Q: The target is a glyoxalase/bleomycin resistance protein/dioxygenase from Cyanophyceae: MWLKAIDHIQVTSTPDLETAMLFFYGQALGLAEIPKPASLSAVGAWYQLGNTQVHIATETEIHNAQSRRHIAFEVENLETFRQHLQNLKVEIIPDRQPLANCDRFYLRDPAGNRIEILELKTDIRST

The starting binder is a nanobody, numbered sequentially: DVQLQASGGGSVQAGGSLRLSCVASQNLDDFNGFGWYRQVPGSQRERVALINKDGSALAGSVEGRFTISRDNAKNSIYLQMNNLKPEDSAVYYCRALNKGSYWGQGTQVTVSS

A model of the two together, with the target as the first chain:
């Protein structure tokens, strides 16, 4: 196999939404920020999640809100995380097409990037 | 035509405190957020704190020793720096964000052991 793993993913924002994006990924999602290489701009941020990184970058224009492109994050307890997000006033977008192997809902980050949040079902035997 | 003027730097012994100030030329509510950054020679700027429009704050990598705050009445953003270490010696810059990104002039902080 040629590919080994996803090393990182990048989502984008306009400069005016950068602060909101950093608060969203660092506090609402609770990702641990890691330093960017010293050769790169201090704009945006990098976060660690397991063996994968999430990178926040800026662009002059974005069209994220109209796109179905998304990252899917797995969580240990979907309802606990839903309540955490609701306490932070993050809008929850319900799943309209349920899957047998997981429960899920969707978010839009401040720059409109679509995010799927899912919990795998543990005792699914026949689906 | 946004102007940011940073001040309050200086020399202090390790373990000491400093308060940096950044005065904006217009109402702070015109911006989506503010930040403090620092730079040592030979490196890129490092973010040490951010504050959102609603006053919530996100600290950087300084182990909770620095606190950013804002005062809308004075058009000012502050950085309270406590328990300073020699590694905190740098030029500190304030930054304001809306459709553009605006930087203040730096203020030197020097921490001696």
């Amino acid at each position: 196999m040629w590919l080994k793993a996803i090393d990182h993913i990048q989502v984008t924002s306009t400069p005016d939404l950068e602060t909101a994006m950093l608060f969203f990924y660092g506090q609402a999602l609770g990702l641990a920020e890691i330093p960017k290489p010293a050769s790169l701009s201090a704009v945006g941020a990098w976060y660690q999640l397991g063996n994968t990184q999430v990178h926040i970058a800026t662009e002059t224009e974005i069209h994220n809100a109209q796109s179905r492109r998304h990252i899917a994050f797995e969580v240990e307890n979907l309802e606990t995380f839903r309540q955490h997000l609701q306490n932070l006033k993050v809008e929850i977008i319900p799943d309209r097409q349920p899957l047998a192997n997981c429960d899920r809902f969707y978010l839009r980050d401040p720059a409109g990037n679509r995010i799927e949040i899912l919990e795998l079902k543990t005792d699914i035997r026949s689906t | 035509d946004v102007q940011l003027q940073a001040s309050g730097g200086g020399s202090v012994q390790a373990g000491g405190s400093l308060r940096l100030s950044c005065v904006a030329s217009q109402n702070l509510d015109d911006f989506n957020g503010f930040g403090w950054y620092r730079q040592v020679p030979g490196s890129q700027r490092e973010r040490v704190a951010l504050i959102n429009k609603d006053g919530s704050a996100l600290a950087g990598s300084v182990e909770g020793r620095f606190t950013i705050s804002r005062d809308n009445a004075k058009n000012s953003i502050y950085l309270q720096m406590n328990n300073l270490k020699p590694e905190d010696s740098a030029v500190y810059y304030c930054r304001a964000l809306n459709k553009g990104s605006y930087w203040g002039q730096g203020t030197q902080v020097t921490v001696s052991s």

Where do they meet?

A: At a helical patch of the target, including Asp16, Glu18, Thr19, Leu22 and Phe23, and neighbouring loops. The binder's CDR2 covers Leu22 and Phe23, while its Arg95 and Arg47 form salt bridges with target Glu18 and Glu33. All structures and binding effects here are computed, not measured.

Q: In the binder's CDR2, Leu58 packs against target Leu22, Phe23 and Gln27; in CDR3, Asn98 shares a backbone hydrogen bond with target Asp16. Do Leu58 to Phe and Asn98 to Val leave predicted binding better or worse?

A: Worse. No reliable pose emerges, and either replacement could be responsible.

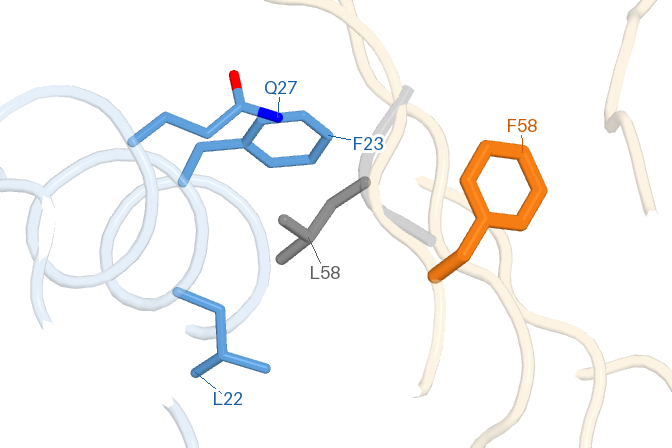
Leu58 to Phe, laid onto the earlier pose by target Leu22, Phe23 and Gln27, with the old side chain gray, the new orange and the target blue. The close-ups each come from a single predicted structure, whose polar contacts are dashed; the text follows the consensus of the predictions, so the two can differ.

Q: In CDR2, Leu50 contacts target Leu22 and Phe23, and Asn52 contacts Thr19 and Phe23. Is replacing both with Met harmful or helpful?

A: Harmful, by prediction. The placement becomes uncertain; long, flexible side chains may fit this surface poorly.

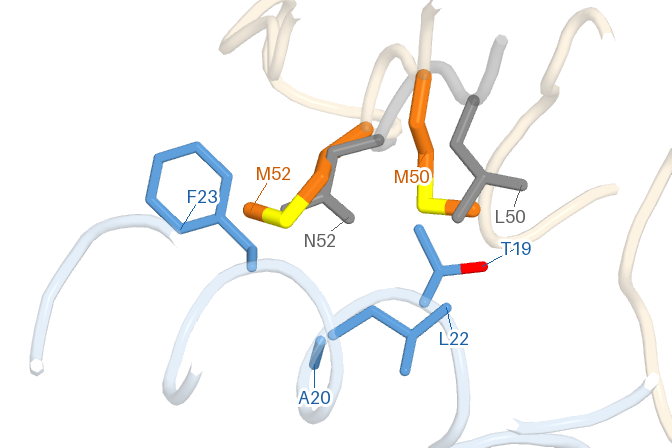
Leu50 and Asn52 to Met, by target Thr19, Leu22 and Phe23.

Q: CDR2's Gly55 has no steady target contact. Does Gly55 to Arg enhance predicted binding?

A: Yes, greatly, and this variant becomes the incumbent, the best so far. Arg55 packs against target Phe23, probably because its long chain and flat, charged tip suit an aromatic ring. Binder Ala57 takes over Leu58's contacts with Phe23 and Gln27.

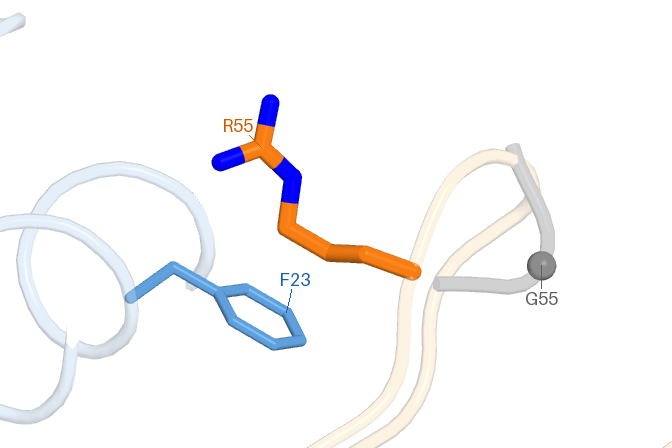
Gly55 to Arg by target Phe23, with the old binder laid onto the new pose.

Q: Ser56 in CDR2 grazes target Phe23, and Ser101 in CDR3 grazes Val43. Is complex formation favoured or disfavoured by Ser56 to Lys with Ser101 to Arg?

A: Disfavoured, in the model. Both remain peripheral, and binder Leu97 and Asn98 even gain packing, so the contacts don't explain it.

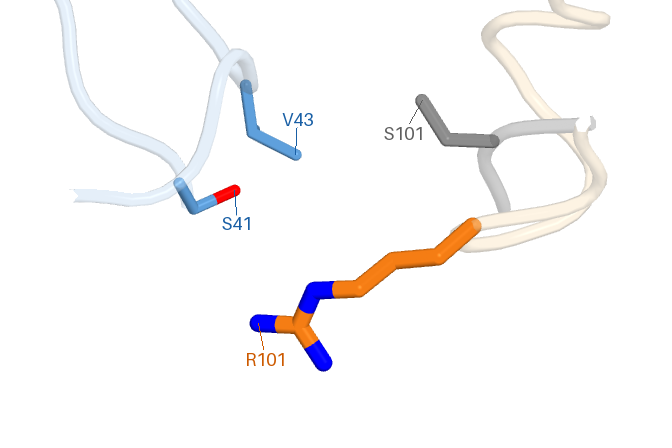
Ser101 to Arg, by target Ser41 and Val43.

Q: Asn52 packs against target Phe23. Is Asn52 to Ile better or worse than the incumbent?

A: Predicted binding is far worse, with no dependable pose. This lone replacement suggests that a branched, nonpolar side chain is unsuitable here, despite the neighbouring ring.

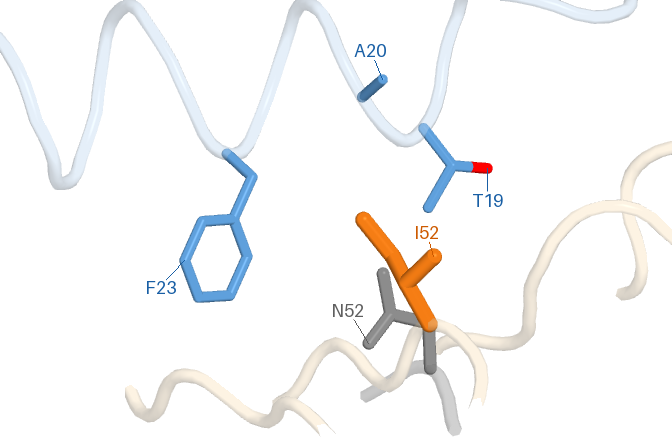
Asn52 to Ile, by target Thr19, Ala20 and Phe23.

Q: Arg55 rests on target Phe23, while Asn98 now only brushes Pro15 and Asp16. Are Arg55 to Ser and Asn98 to Pro harmful or helpful?

A: Very harmful, as computed. Ser55 still reaches Phe23 but offers less surface, and Pro98, barely meeting Asp16, may constrain CDR3. Their effects can't be separated.

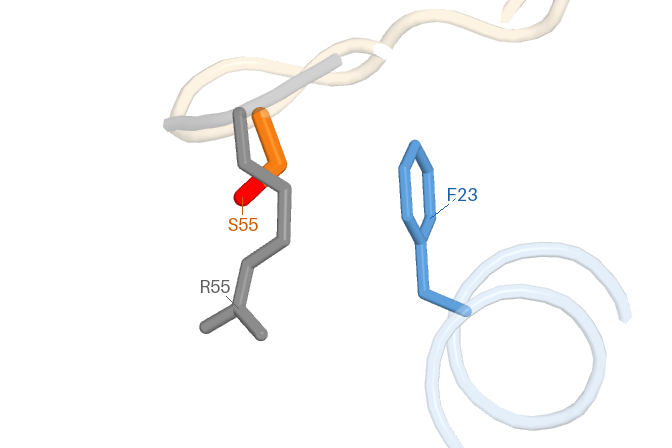
Arg55 to Ser, by target Phe23.

Q: CDR1's Asn32 packs against target Asp16 and hydrogen-bonds to its backbone; CDR3's Leu97 lies against Glu18. Does Asn32 to Ser with Leu97 to Arg enhance binding?

A: No, it reduces predicted binding. Ser32 keeps the hydrogen bond, and Arg97 bonds to Pro15's backbone and forms a salt bridge with Glu18. Lost packing on target Asp16, Leu22 and Pro37 may outweigh those gains.

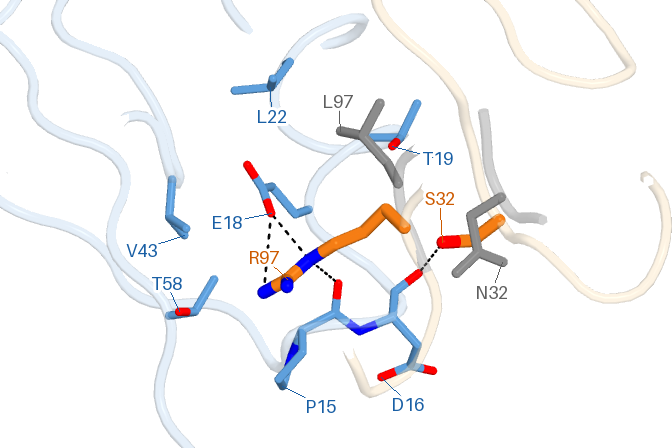
Leu97 to Arg and Asn32 to Ser, by target Pro15, Asp16 and Glu18.

Q: Asn32 holds target Asp16, and Asn52 meets Phe23. Do Asn32 to Tyr and Asn52 to Gln favour or disfavour the complex?

A: The prediction strongly disfavours it and settles on no clear pose. Both side chains grow, so either may crowd the helical patch.

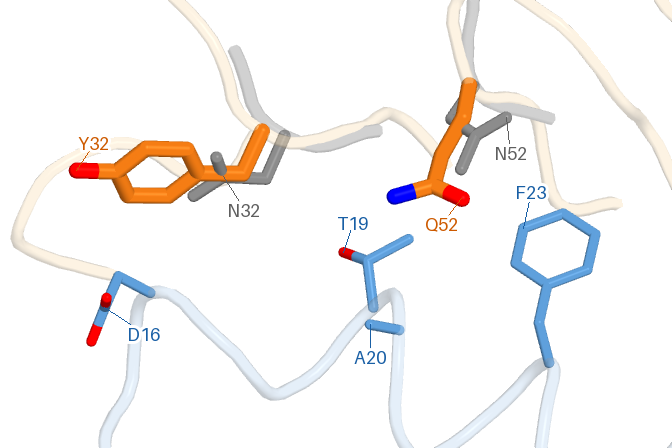
Asn32 to Tyr and Asn52 to Gln, by target Asp16, Thr19 and Phe23.

Q: Take Asn32 to Leu, at that Asp16 contact, with Lys99 to Thr, where CDR3 skims target Pro15. Better or worse?

A: Far worse in the model, with no trustworthy placement. Leucine's side chain cannot hydrogen-bond to Asp16, a plausible cost, though Thr99 may contribute.

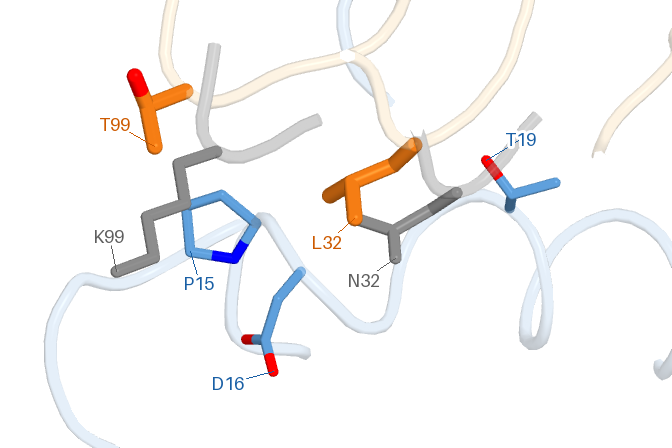
Asn32 to Leu and Lys99 to Thr, by target Pro15 and Asp16.

Q: Leu50 covers target Leu22 and Phe23, with Asn52 also on Phe23. Are Leu50 to Phe and Asn52 to His harmful or helpful?

A: They are predicted to be very harmful, leaving the pose unresolved. Two rings may be too bulky here.

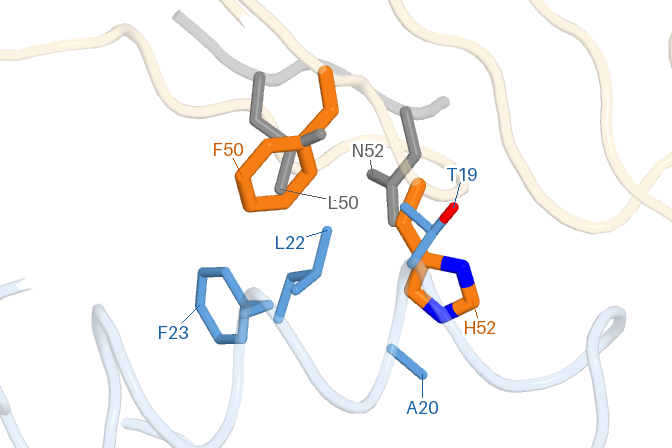
Leu50 to Phe and Asn52 to His, by target Thr19, Leu22 and Phe23.

Q: CDR1's Gly33 lightly touches target Thr19, as Ser101 does Val43. Does Gly33 to Thr with Ser101 to Met enhance binding?

A: No, computed binding falls sharply. Thr33 hydrogen-bonds to Thr19 and Met101 stays marginal, but the pose shifts and framework Gln44 loses target Pro35, Lys36 and Pro37. Added bulk at 33 may displace the binder.

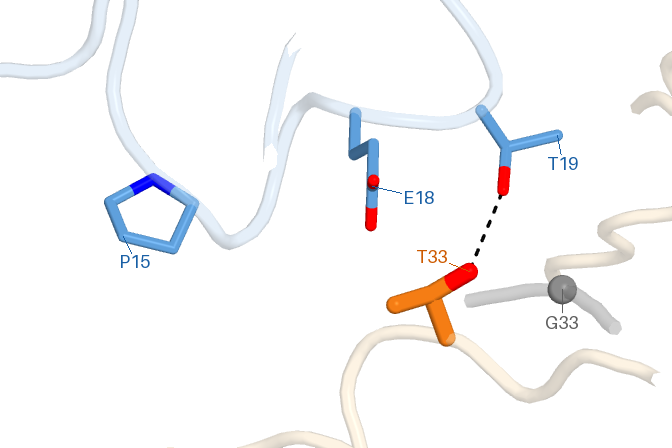
Gly33 to Thr, by target Pro15, Glu18 and Thr19.

Q: Leu97 packs against target Glu18, and Lys99 grazes Pro15. Is the complex favoured or disfavoured by Leu97 to Ser with Lys99 to Asp?

A: Neither; predicted binding is about equal, and the incumbent stays. Ser97 hydrogen-bonds to Thr19 and binder Asn98 regains its backbone bond, but Asp99 sits near the like-charged target Asp16. The effects may cancel.

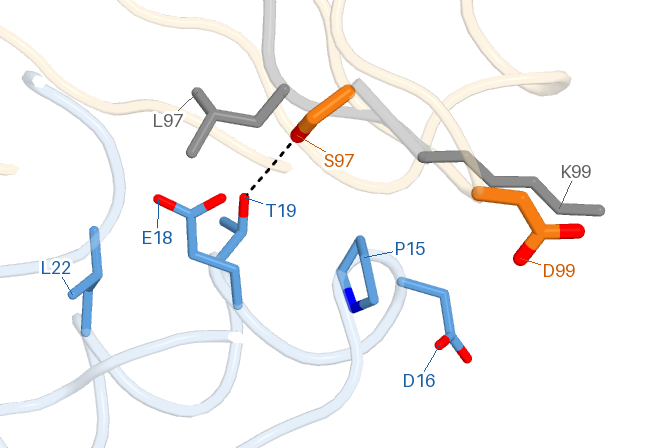
Leu97 to Ser and Lys99 to Asp, by target Pro15, Asp16, Glu18 and Thr19.

Q: Leu58 now lacks steady target contact, and Ser101 skims Val43. Do Leu58 to Ser and Ser101 to Asn leave binding better or worse?

A: Better, by prediction, and both carry forward. Neither gains a contact, so the benefit may be indirect: binder Gln44 trades target residues 35 to 37 for Leu40's backbone and Ala42, and Leu97 gains Thr19.

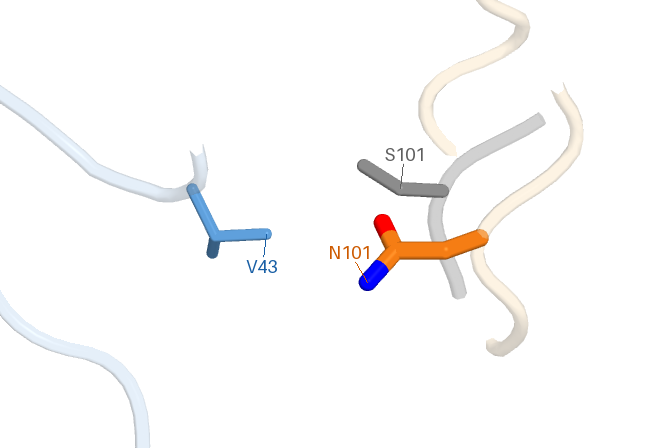
Ser101 to Asn, by target Val43.

Q: Asn52 rests on target Phe23, and Asn98 brushes Pro15. Is replacing both with Asp harmful or helpful?

A: Helpful, as modelled, giving a new incumbent. Asp52 keeps the Phe23 contact. Asp98 packs against Asp16 and hydrogen-bonds to Thr19's side chain and backbone, which may outweigh repulsion from Glu18. Neither replacement appears alone, so credit is uncertain.

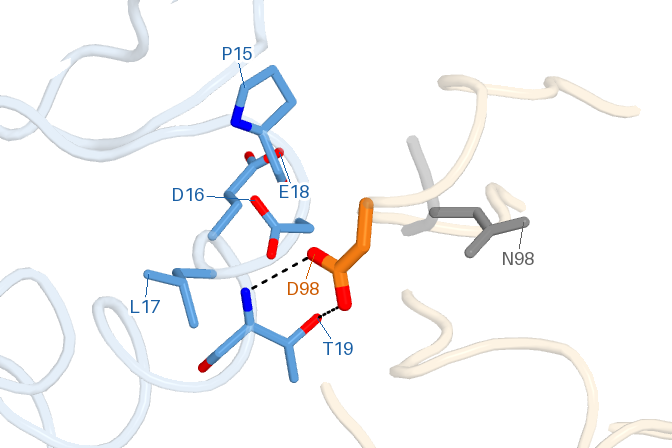
Asn98 to Asp, by target Asp16, Glu18 and Thr19.

Q: From those contacts with Phe23, Asp16 and Thr19, does Asp52 to Thr with Asp98 to Phe enhance binding?

A: No, predicted binding drops greatly. Thr52 still meets Phe23, but Phe98 only grazes Pro15 and Asp16. Losing the Thr19 hydrogen bonds, along with binder Asn32's bond to Asp16, probably contributes.

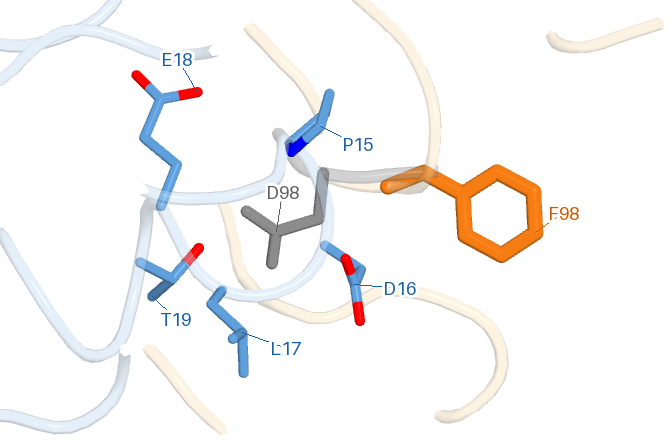
Asp98 to Phe, by target Pro15, Asp16 and Thr19.

Q: Asn32 bonds to target Asp16's backbone, and Leu50 covers Thr19, Leu22 and Phe23. Do Asn32 to Asp and Leu50 to Ile favour or disfavour the complex?

A: The model disfavours it. Ile50 keeps all three contacts, while Asp32 packs against Asp16 without the hydrogen bond, making it the likelier cause.

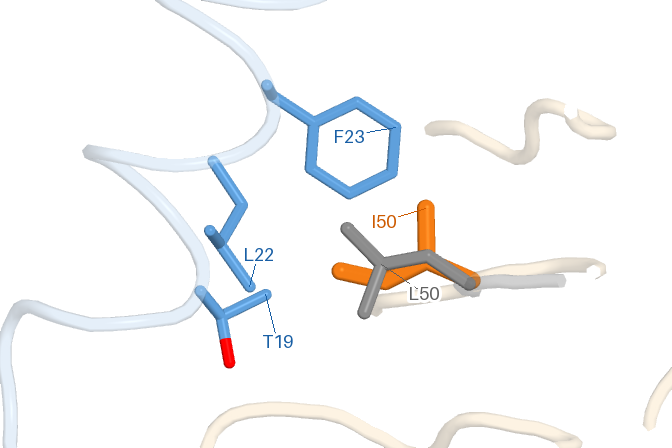
Leu50 to Ile, by target Thr19, Leu22 and Phe23.

Q: Gly33 just reaches target Thr19. Is Gly33 to Val better or worse?

A: Far worse, by prediction, with no convincing pose. Together with the threonine variant, this suggests too little room for a branched side chain.

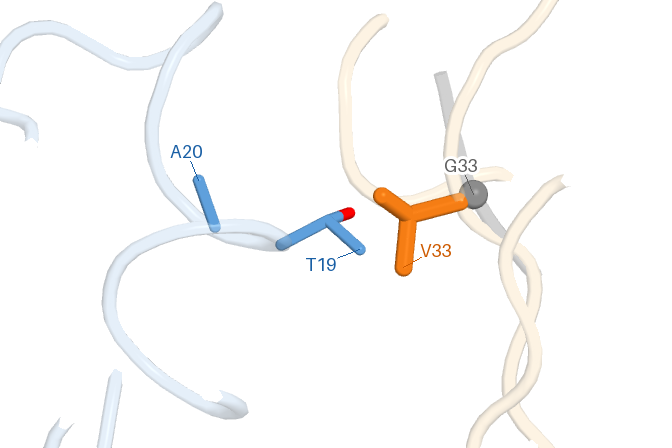
Gly33 to Val, laid onto the earlier pose by target Thr19 and Ala20.

Q: Ser56 grazes target Phe23; CDR3's Arg95 pairs with Glu18 and packs against Val43. Are Ser56 to Asn and Arg95 to Ser harmful or helpful?

A: Very harmful, as computed. Asn56 gains packing on Phe23, but Ser95 has no steady contact, and binder Gln44 and Arg47 lose contacts too. The missing salt bridge probably matters.

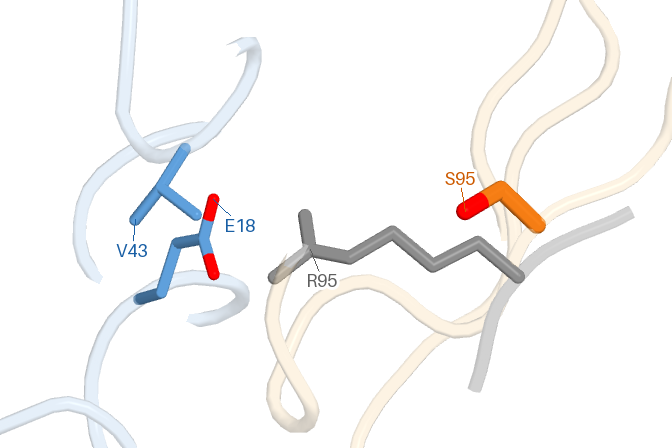
Arg95 to Ser, by target Glu18 and Val43.

Q: Which design is best overall?

A: The one carrying Asn52 to Asp, Gly55 to Arg, Leu58 to Ser, Asn98 to Asp and Ser101 to Asn. It is predicted to bind far better than the start, with a confidently modelled interface: DVQLQASGGGSVQAGGSLRLSCVASQNLDDFNGFGWYRQVPGSQRERVALIDKDRSASAGSVEGRFTISRDNAKNSIYLQMNNLKPEDSAVYYCRALDKGNYWGQGTQVTVSS

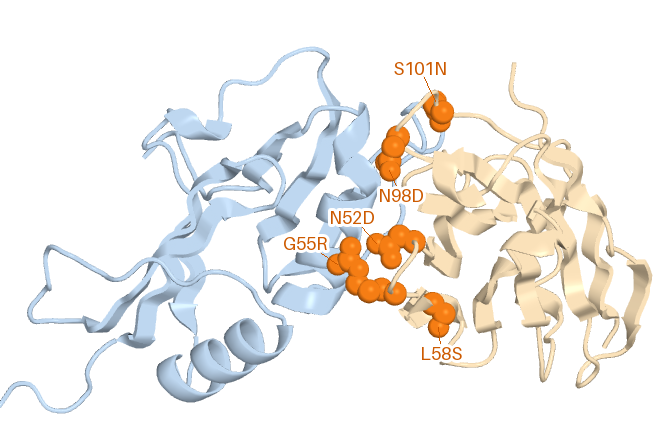
The final complex, with the target pale blue, the binder pale orange and the changed side chains as orange spheres.

Q: What does this target want from a binder?

A: Around target Leu22 and Phe23, the predictions favour leucine at binder position 50, compact Asp or Asn at 52, and arginine at 55, the only gain traced to a single replacement. Near target Asp16, Glu18 and Thr19, they favour Asn32 and Asp98 for hydrogen bonds and Arg95 for its salt bridge. Framework Gln44, Arg47 and Trp103 hold the target's loops, with Arg47 pairing with Glu33.

The predictions argue against branched side chains at 33 and 52 and, less certainly because those replacements come in pairs, against rings at 32 and 50, nonpolar residues at 98, or shortening either Arg55 or Arg95.